Substitutions in a nanobody modelled against FliN

An isoleucine, its greasy side chain set directly beside an aspartate on a β-strand, marks this site on FliN, a switch protein of the bacterial flagellar motor. Around it lie further strand residues, both hydrophobic and charged, and an acidic loop containing a proline. The structures described here, and every shift in binding, come from computation rather than experiment.

The target sequence is: MDEERQESTTGMWESAIKEQEEASKQEKQEQQAKQEEGELEISDRLKRFLDIPLQVEVVVGSTVITLGELLQLDTGSVVELEQNVEAPVDIKVNGKLIAKGEIVIIEDRFGVRIIDILGREERIKEVM

The starting nanobody is: QVQLQESGGGLVQAGGSLRLSCAASGSTVSDHLVTWYRQAPGKQREWVATMSSDGYIRYASSVEGRFTLSRDNAKNTVYLQMNSLKPEDTAVYYCNLFVDGEDYWGQGTQVTVSS

A model of the two together, with the target as the first chain:
């Protein structure tokens, strides 16, 4: 691993290594090296695809109704969703659940704050 | 395989307190979003509180100020401390862990608050 690749993680590893026994140090170094190698390999393969547009959907709720209930709907009808208004929302990309979030308002637009999201490799697996 | 087990429910007088536990195996609570829900008979499941992996916590307005989330990473367990309990808090309480795009649920623990 060149100093450049080690530099991105070296500061935190160096602190941990100084505080730990040799066996723990070796295990952490092996785990981080595997992560960096995997991230580097994926990044190189993905460079030509980084500009592909993906559609993001935010799902605030859903419910189930019968066919009879559907046929009784009219303008002005209200359908109650299963989710309460404060619950975390689902964030989907290409129909796949990638993250959980909370709705926020930025001036006159809706936004969503990410509160948990899949790791980068898992995101790629789900949408590609 | 991710598994969740809630405990700590029971019968308590209004104004009392209970502490619920959600013990996890097969995944680590500190790395994932942990959420408590509750469901009273005849009602939809209701969101109660959420704790993110970095410790950001939100509560439903109906419980804020009375309920407190915490976790013990060494025991791989999340706690819901419920104070100043009201009869309307009566429900089965469920723990949820969001792992790798999937929601995992426990079996639930019954909380009954008598007036």
């Amino acid at each position: 691993m060149d100093e450049e690749r080690q530099e991105s993680t070296t500061g935190m590893w160096e602190s941990a290594i100084k505080e730990q026994e040799e066996a723990s140090k070796q295990e952490k170094q092996e785990q981080q090296a595997k992560q960096e190698e995997g991230e580097l390999e994926i990044s190189d393969r993905l460079k030509r695809f980084l500009d592909i547009p993906l559609q993001v959907e935010v799902v605030v709720g859903s419910t189930v109704i019968t066919l009879g209930e559907l046929l009784q709907l009219d303008t002005g009808s209200v359908v109650e969703l299963e989710q309460n208004v404060e619950a975390p929302v689902d964030i989907k990309v290409n129909g796949k659940l990638i993250a959980k979030g909370e709705i926020v308002i930025i001036e006159d637009r809706f936004g969503v704050r990410i509160i948990d999201i899949l790791g980068r490799e898992e995101r790629i697996k789900e949408v590609m | 395989q991710v598994q969740l087990q809630e405990s700590g429910g029971g019968l308590v007088q209004a104004g009392g307190s209970l502490r619920l536990s959600c013990a996890a195996s097969g995944s680590t609570v500190s790395d994932h979003l942990v959420t408590w829900y509750r469901q009273a008979p005849g009602k939809q499941r209701e969101w109660v509180a959420t704790m993110s992996s970095d410790g950001y916590i939100r509560y439903a307005s109906s419980v804020e100020g009375r309920f407190t989330l915490s976790r013990d990473n060494a025991k791989n367990t999340v706690y819901l401390q419920m104070n100043s309990l009201k009869p309307e808090d009566t429900a089965v309480y469920y723990c949820n862990l969001f792992v790798d795009g999937e929601d995992y649920w426990g079996q639930g623990t019954q909380v009954t608050v008598s007036s």

Both chains are numbered sequentially, so nanobody positions do not follow a standard antibody scheme. At the outset, nanobody L33 in CDR1 rests against target K100, I115 and D116, and R58 in CDR2 pairs with target E102. In CDR3, F98 lies across the target's strands, D103 pairs with target K100, and D100 sits near the like charge of target E122. Framework residues Q44, W47 and S61 meet the target's loop between E82 and P88. Each step makes a substitution in the template, meaning the best design so far, and is judged against it.

Step 1. S53A removes a hydroxyl from CDR2, at a serine that has no consistent contact with FliN in the starting model. The substitution is predicted to be neutral. Alanine does not engage the target either, so exchanging one small side chain for another seems to matter little in this pose. The template keeps its serine.

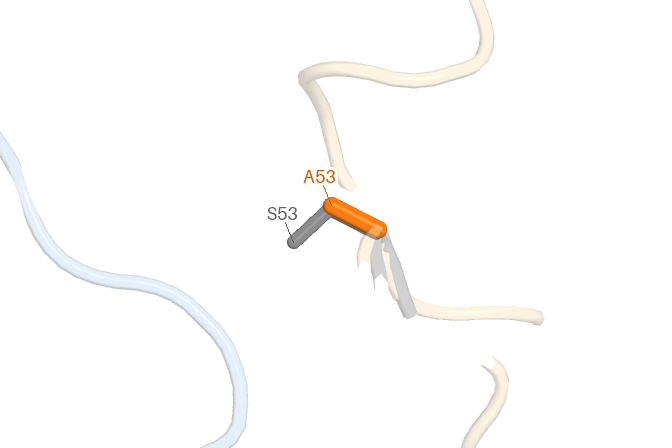
S53A, with the old binder laid onto the new pose, the old side chain in gray and the new in orange; target residues, blue in the close-ups, are too distant to be drawn here. Only one of the repeated predictions is pictured each time, with dashes for its possible hydrogen bonds; some don't hold up in repeat predictions, and the text doesn't count them.

Step 2. Y56V puts a short, branched side chain in place of a CDR2 tyrosine that only grazes target E102 and R113. Predicted affinity is essentially unchanged. Valine makes no lasting contact with FliN, which suggests that the glancing touch of the ring contributes little. Y56 stays.

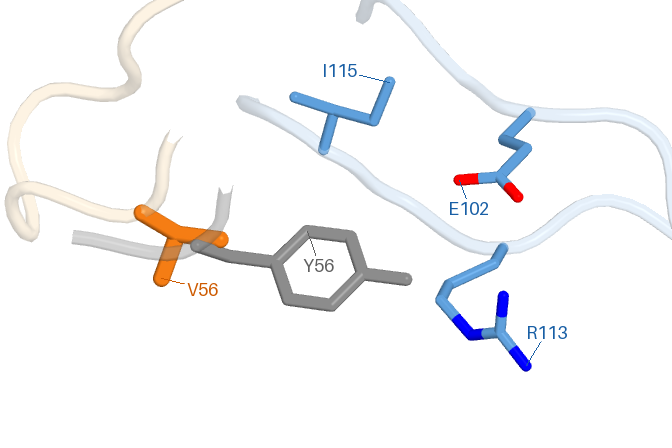
Y56V, shown with target E102, R113 and I115.

Step 3. F98W enlarges the CDR3 aromatic that lies against target L97, A99, K100 and D116. Predicted affinity increases, and this design becomes the template. Tryptophan keeps those partners and extends to target L118. Elsewhere, nanobody S52 settles against target I115 and nanobody Y56 against target E102, while the salt bridge from nanobody D103 to target K100 drops out. The likely benefit is that the broader indole covers more of the nonpolar strand surface, although the adjustments in CDR2 may contribute.

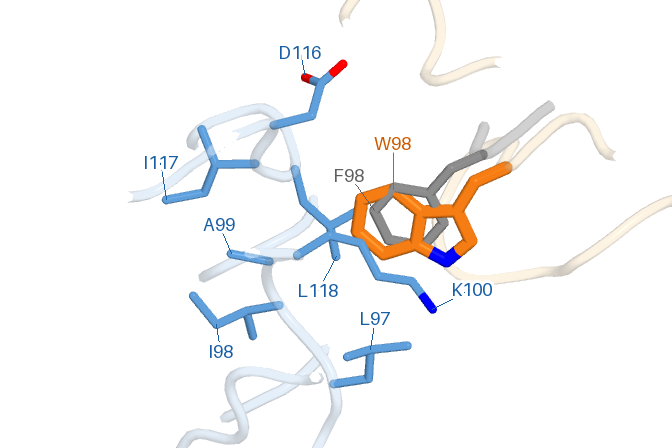
F98W, shown with target L97, I98, A99, K100, D116, I117 and L118.

Step 4. R58K exchanges one cation for another in CDR2, where the arginine forms a salt bridge with target E102 but also sits near the positive charge of target R113. The effect is computed to be negligible. Lysine preserves the bridge and loses the close approach to R113. Either basic side chain can apparently satisfy the glutamate in this template, and R58 is retained.

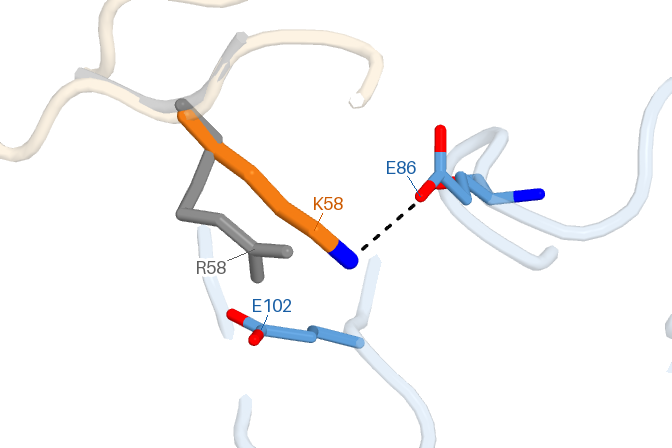
R58K, shown with target E86 and E102.

Step 5. H32N alters a CDR1 histidine that just brushes target D116. Predicted affinity stays about level. Asparagine makes the same marginal contact. Nanobody W98 picks up target I98, while nanobody L33 loses a backbone hydrogen bond to target D116. These shifts may offset one another or simply be too small to matter, and the substitution is not carried forward.

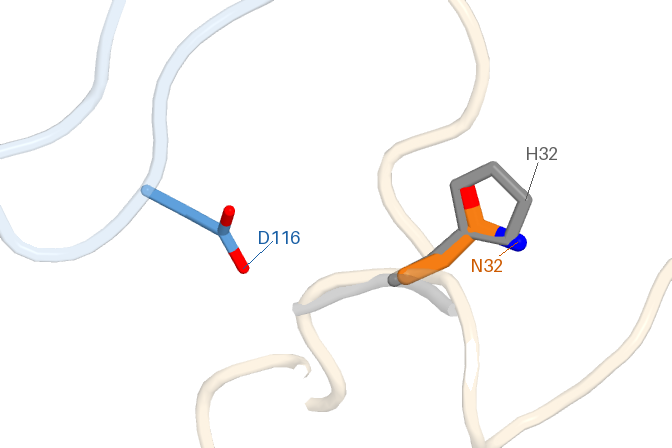
H32N, shown with target D116.

Step 6. L33N places an amide at the neighboring CDR1 position, where leucine leans on target K100 and D116 and hydrogen-bonds to D116 through its backbone. This is predicted to be strongly deleterious. Asparagine still touches D116, but the K100 contact and the hydrogen bond are gone, and nanobody Y56 parts from target I115. Leucine probably suits the hydrocarbon stem of the lysine, whereas a polar group of similar size is costly to shield from water without a partner. L33 is kept.

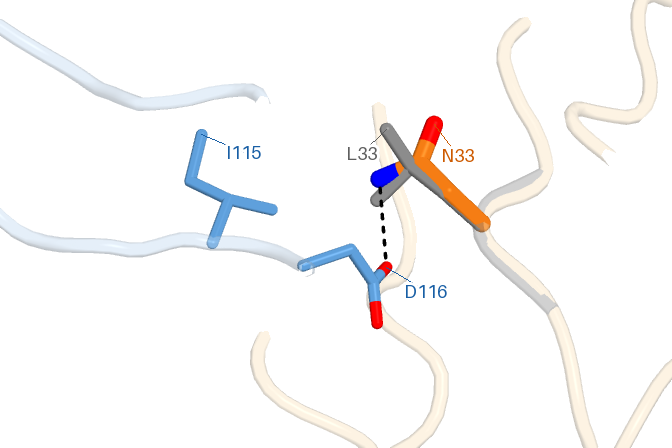
L33N, with the old binder laid onto the new pose, shown with target I115 and D116.

Step 7. T50L lengthens a CDR2 side chain and removes its hydroxyl, at a threonine that hardly reaches target P88 and I115. The substitution is predicted to stabilize the complex, and it joins F98W in the template. Leucine sits against both residues, plausibly filling a hydrophobic gap between the target's loop and strand. Nanobody R58 adds a hydrogen bond to the backbone of target E86 and closer contact with E102, and nanobody W98 gains target I98, though the backbone bond from nanobody L33 to target D116 is lost.

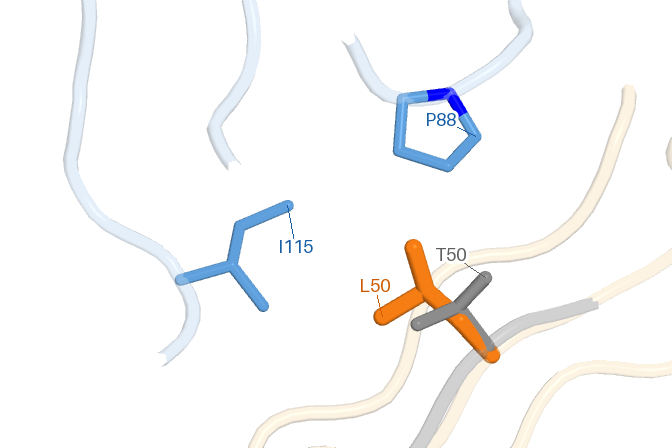
T50L, shown with target P88 and I115.

Step 8. S52Y introduces a large aromatic where a CDR2 serine nestles against target I115. Predicted affinity is lower. Tyrosine retains I115 and even adds packing and a hydrogen bond with target D116. However, nanobody S53, which in the current template hydrogen-bonds to D116 through both backbone and side chain, loses those bonds, and nanobody R58 releases the backbone of target E86. The ring seems to make its own contacts at the expense of its neighbors' fit, so S52 remains.

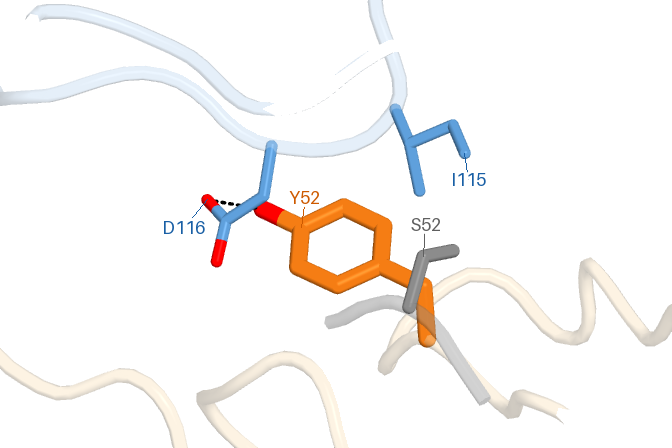
S52Y, shown with target I115 and D116.

Step 9. S53D puts a carboxylate on that adjacent serine, the one now hydrogen-bonded to target D116. The change is computed to be unfavorable and is set aside. The bonds disappear, leaving two aspartates close together. Nanobody L33 regains target I115 and its backbone bond to D116, but nanobody W98 loses target I98. Charge repulsion is a reasonable explanation and fits the tolerance of uncharged alanine in step 1, although that test came before the serine had engaged the target.

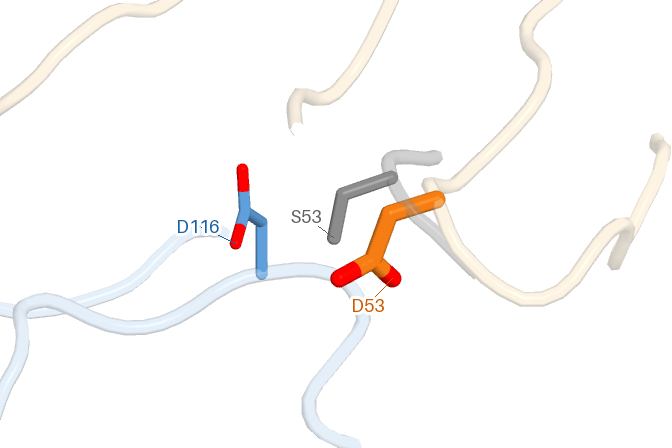
S53D, shown with target D116.

Step 10. Y56K replaces a tyrosine that, in this template, hydrogen-bonds to target E102 and R113 and lies against E102 and I115. Predicted affinity hardly moves. Lysine finds no stable partner despite the nearby glutamate, and nanobody R58 loses its bond to the backbone of target E86. The contacts do not explain why so much can be given up so cheaply. Y56 stays in the template.

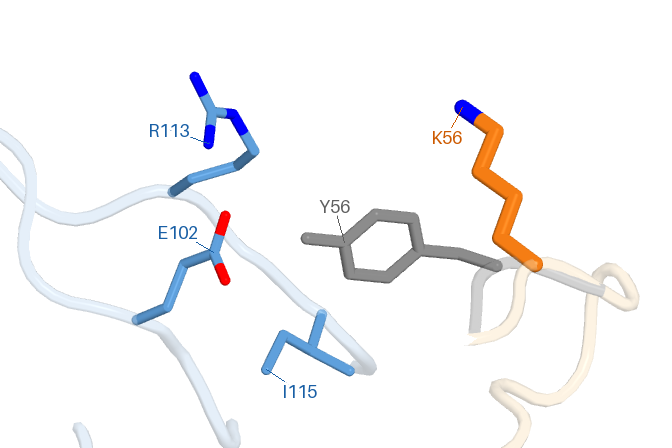
Y56K, shown with target E102, R113 and I115.

Step 11. R58Y trades a positive charge for an aromatic ring, at the arginine that pairs with and rests against target E102 and hydrogen-bonds to the backbone of target E86. The substitution is predicted to destabilize the complex. Tyrosine merely skims E102, and nanobody Y56 loses both its hydrogen bond and its packing with that glutamate. Since lysine was tolerated earlier, the missing charge is the likeliest cause. The arginine is kept.

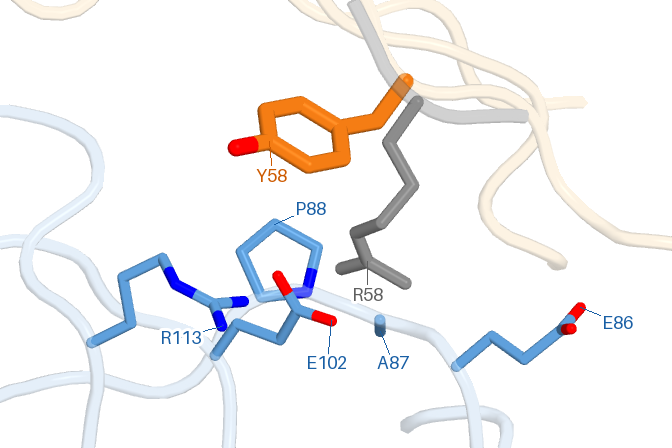
R58Y, shown with target E86, A87, P88, E102 and R113.

Step 12. H32R offers a long cationic side chain at the CDR1 histidine lying at the fringe of target D116. It is predicted to be neutral. Arginine forms no salt bridge, nor any other persistent contact with FliN. Together with the asparagine result, this suggests a peripheral position, where being near an acid is not enough to make an ion pair. The template is unchanged.

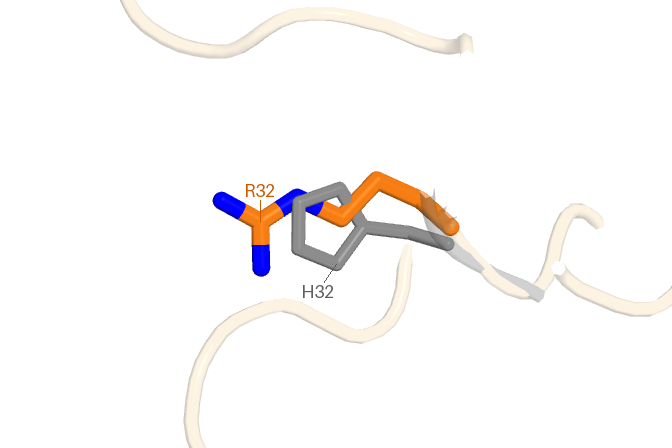
H32R, with no target residue near enough to be drawn.

Step 13. S52L installs a branched hydrophobe at the serine touching target I115. Predicted affinity decreases sharply. Leucine does contact I115, but nanobody L50 no longer does, and nanobody S53 again loses its hydrogen bonds to target D116. As with tyrosine, added bulk appears to crowd CDR2 out of position, even though leucine is chemically a good match for isoleucine. Size alone does not explain why it fares worse than the larger tyrosine. S52 is retained.

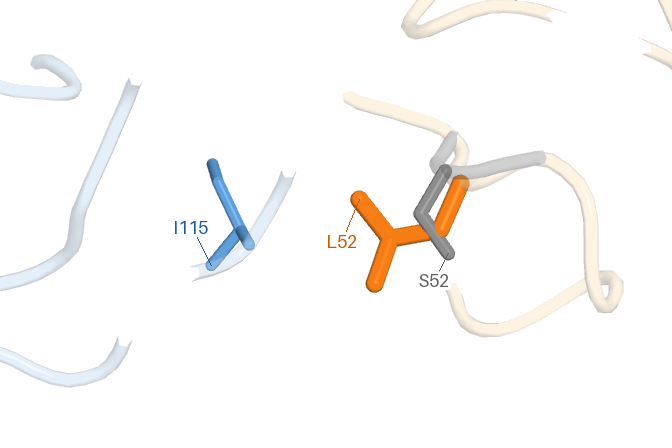
S52L, with the old binder laid onto the new pose, shown with target I115.

Step 14. L50G deletes the side chain that bridges target P88 and I115. The substitution is predicted to be deleterious. Glycine holds neither residue, and nanobody Y56 loses its packing with target E102. The salt bridge between nanobody D103 and target K100, which is present again in the current template, also breaks. Emptying the hydrophobic gap probably loosens the interface beyond the immediate site, and leucine stays.

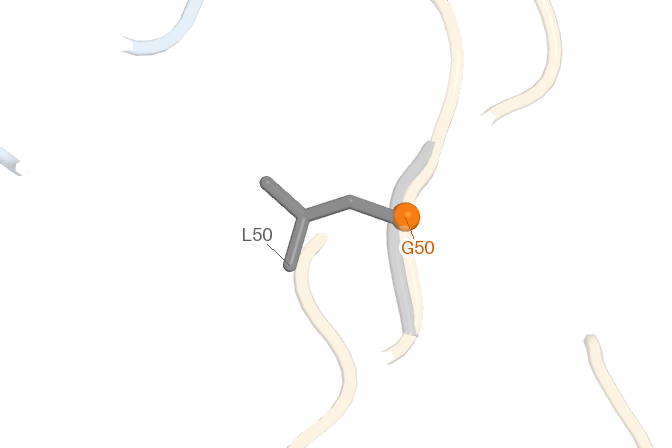
L50G, with the old binder laid onto the new pose and no target residue near enough to be drawn.

Step 15. R58V puts a short nonpolar residue in place of the arginine that links target E102 and the backbone of target E86. Predicted affinity decreases, so the template stands. Valine makes only a faint contact with E102, nanobody Y56 slips off the same glutamate, and nanobody D103 loses its bridge to target K100. With both a large and a small uncharged replacement faring poorly, this position appears to need a long, basic side chain.

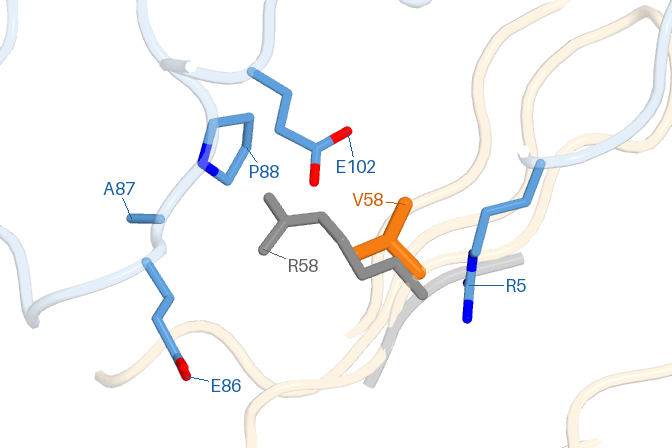
R58V, shown with target R5, E86, A87, P88 and E102.

Step 16. L50P substitutes proline for the leucine seated against target P88 and I115. This is computed to be highly unfavorable and is not adopted. The complex cannot be modelled with confidence, so no new contacts can be read from it. Proline lacks leucine's reach, has no backbone NH and restricts the chain's geometry, so it may distort the strand leading into CDR2 as well as vacate the contact.

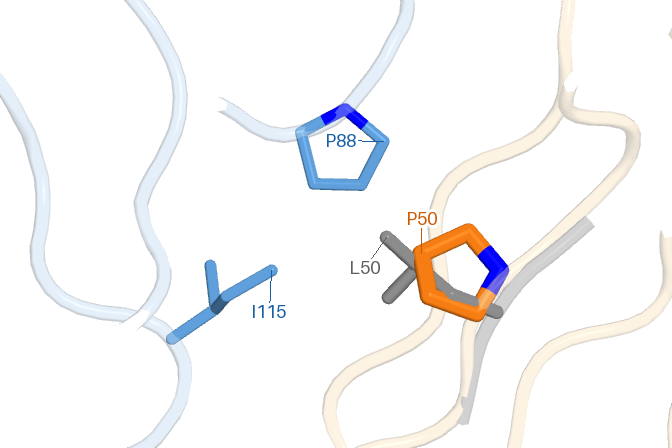
L50P, shown with target P88 and I115.

Step 17. L50A trims the same leucine, with its contacts to target P88 and I115, to a methyl group. Predicted affinity is much lower. Alanine engages neither residue, nanobody Y56 loses its packing with target E102, and nanobody R58 gives up the backbone of target E86 and approaches the like charge of R113. Nanobody L33 recovers its backbone bond to target D116. A lack of hydrophobic reach fits all the shorter residues tried here, though the contacts do not clearly explain why alanine costs more than glycine. L50 is kept.

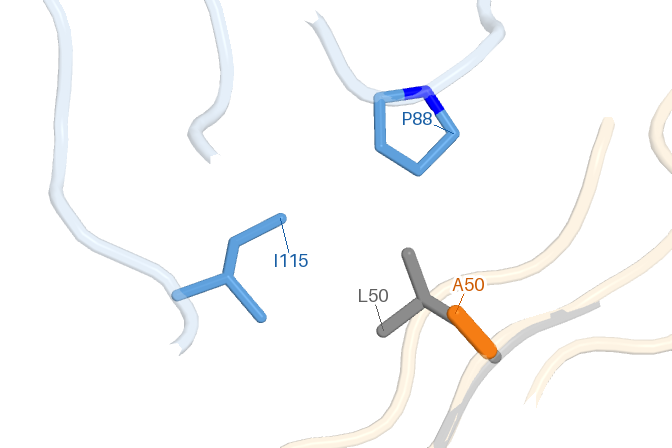
L50A, shown with target P88 and I115.

Step 18. Y56N brings a small amide to the tyrosine that hydrogen-bonds to target E102 and R113 and rests against E102 and I115. The substitution is predicted to leave affinity much as it was, and is not taken up. Asparagine makes no sustained contact, and nanobody R58 again loses its bond to the backbone of target E86. Valine, lysine and asparagine are all tolerated, implying that the tyrosine contributes less than its contacts suggest.

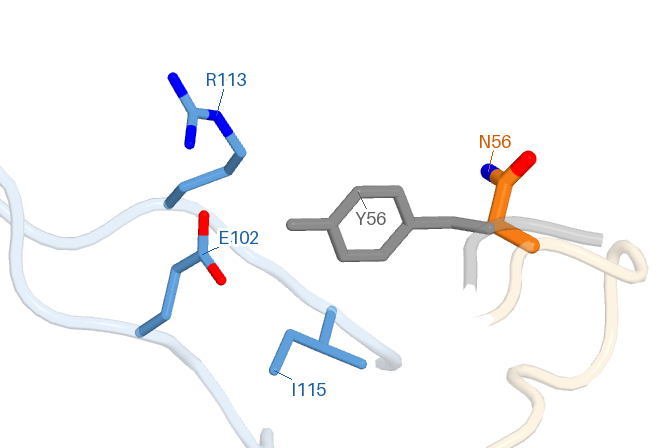
Y56N, shown with target E102, R113 and I115.

The best design overall is T50L/F98W. Its predicted affinity is much higher than that of the starting nanobody, and its interface is modelled with moderate confidence.

Its sequence is: QVQLQESGGGLVQAGGSLRLSCAASGSTVSDHLVTWYRQAPGKQREWVALMSSDGYIRYASSVEGRFTLSRDNAKNTVYLQMNSLKPEDTAVYYCNLWVDGEDYWGQGTQVTVSS

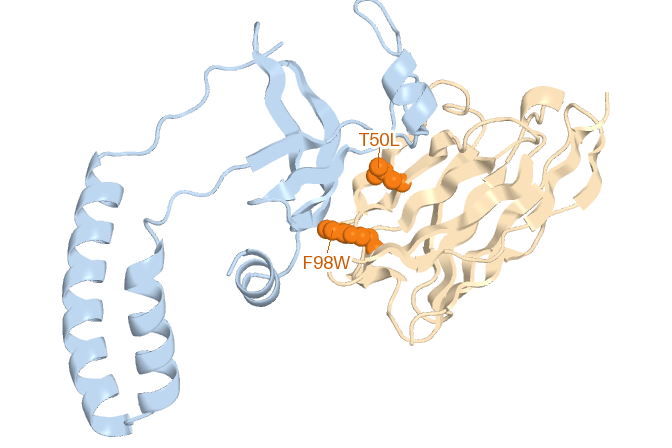
The whole final complex, with FliN in pale blue, the nanobody in pale orange and the side chains that differ from the start as orange spheres.

Against this face of FliN, the predictions favor well-placed hydrophobic bulk flanked by complementary polar groups. They prefer tryptophan at nanobody position 98, spread over target L97 to K100 and D116 to L118, and leucine at 50, reaching target P88 and I115. Leucine at 33 suits the stem of target K100. Position 58 calls for a cation facing target E102, with arginine retained and lysine comparable in the earlier template. Position 52 is best left small, and serine at 53 offers uncharged hydrogen bonding to target D116. The loop contacts of nanobody Q44, W47 and S61 and the salt bridge from nanobody D103 are part of the final model, but no substitution tests their worth.

Nanobody positions 32 and 56 accept every replacement tried, without predicted gain. What the predictions disfavor is a polar amide at 33, a tiny residue or proline at 50, bulk at 52, a negative charge at 53 beside target D116, and loss of the positive charge at 58.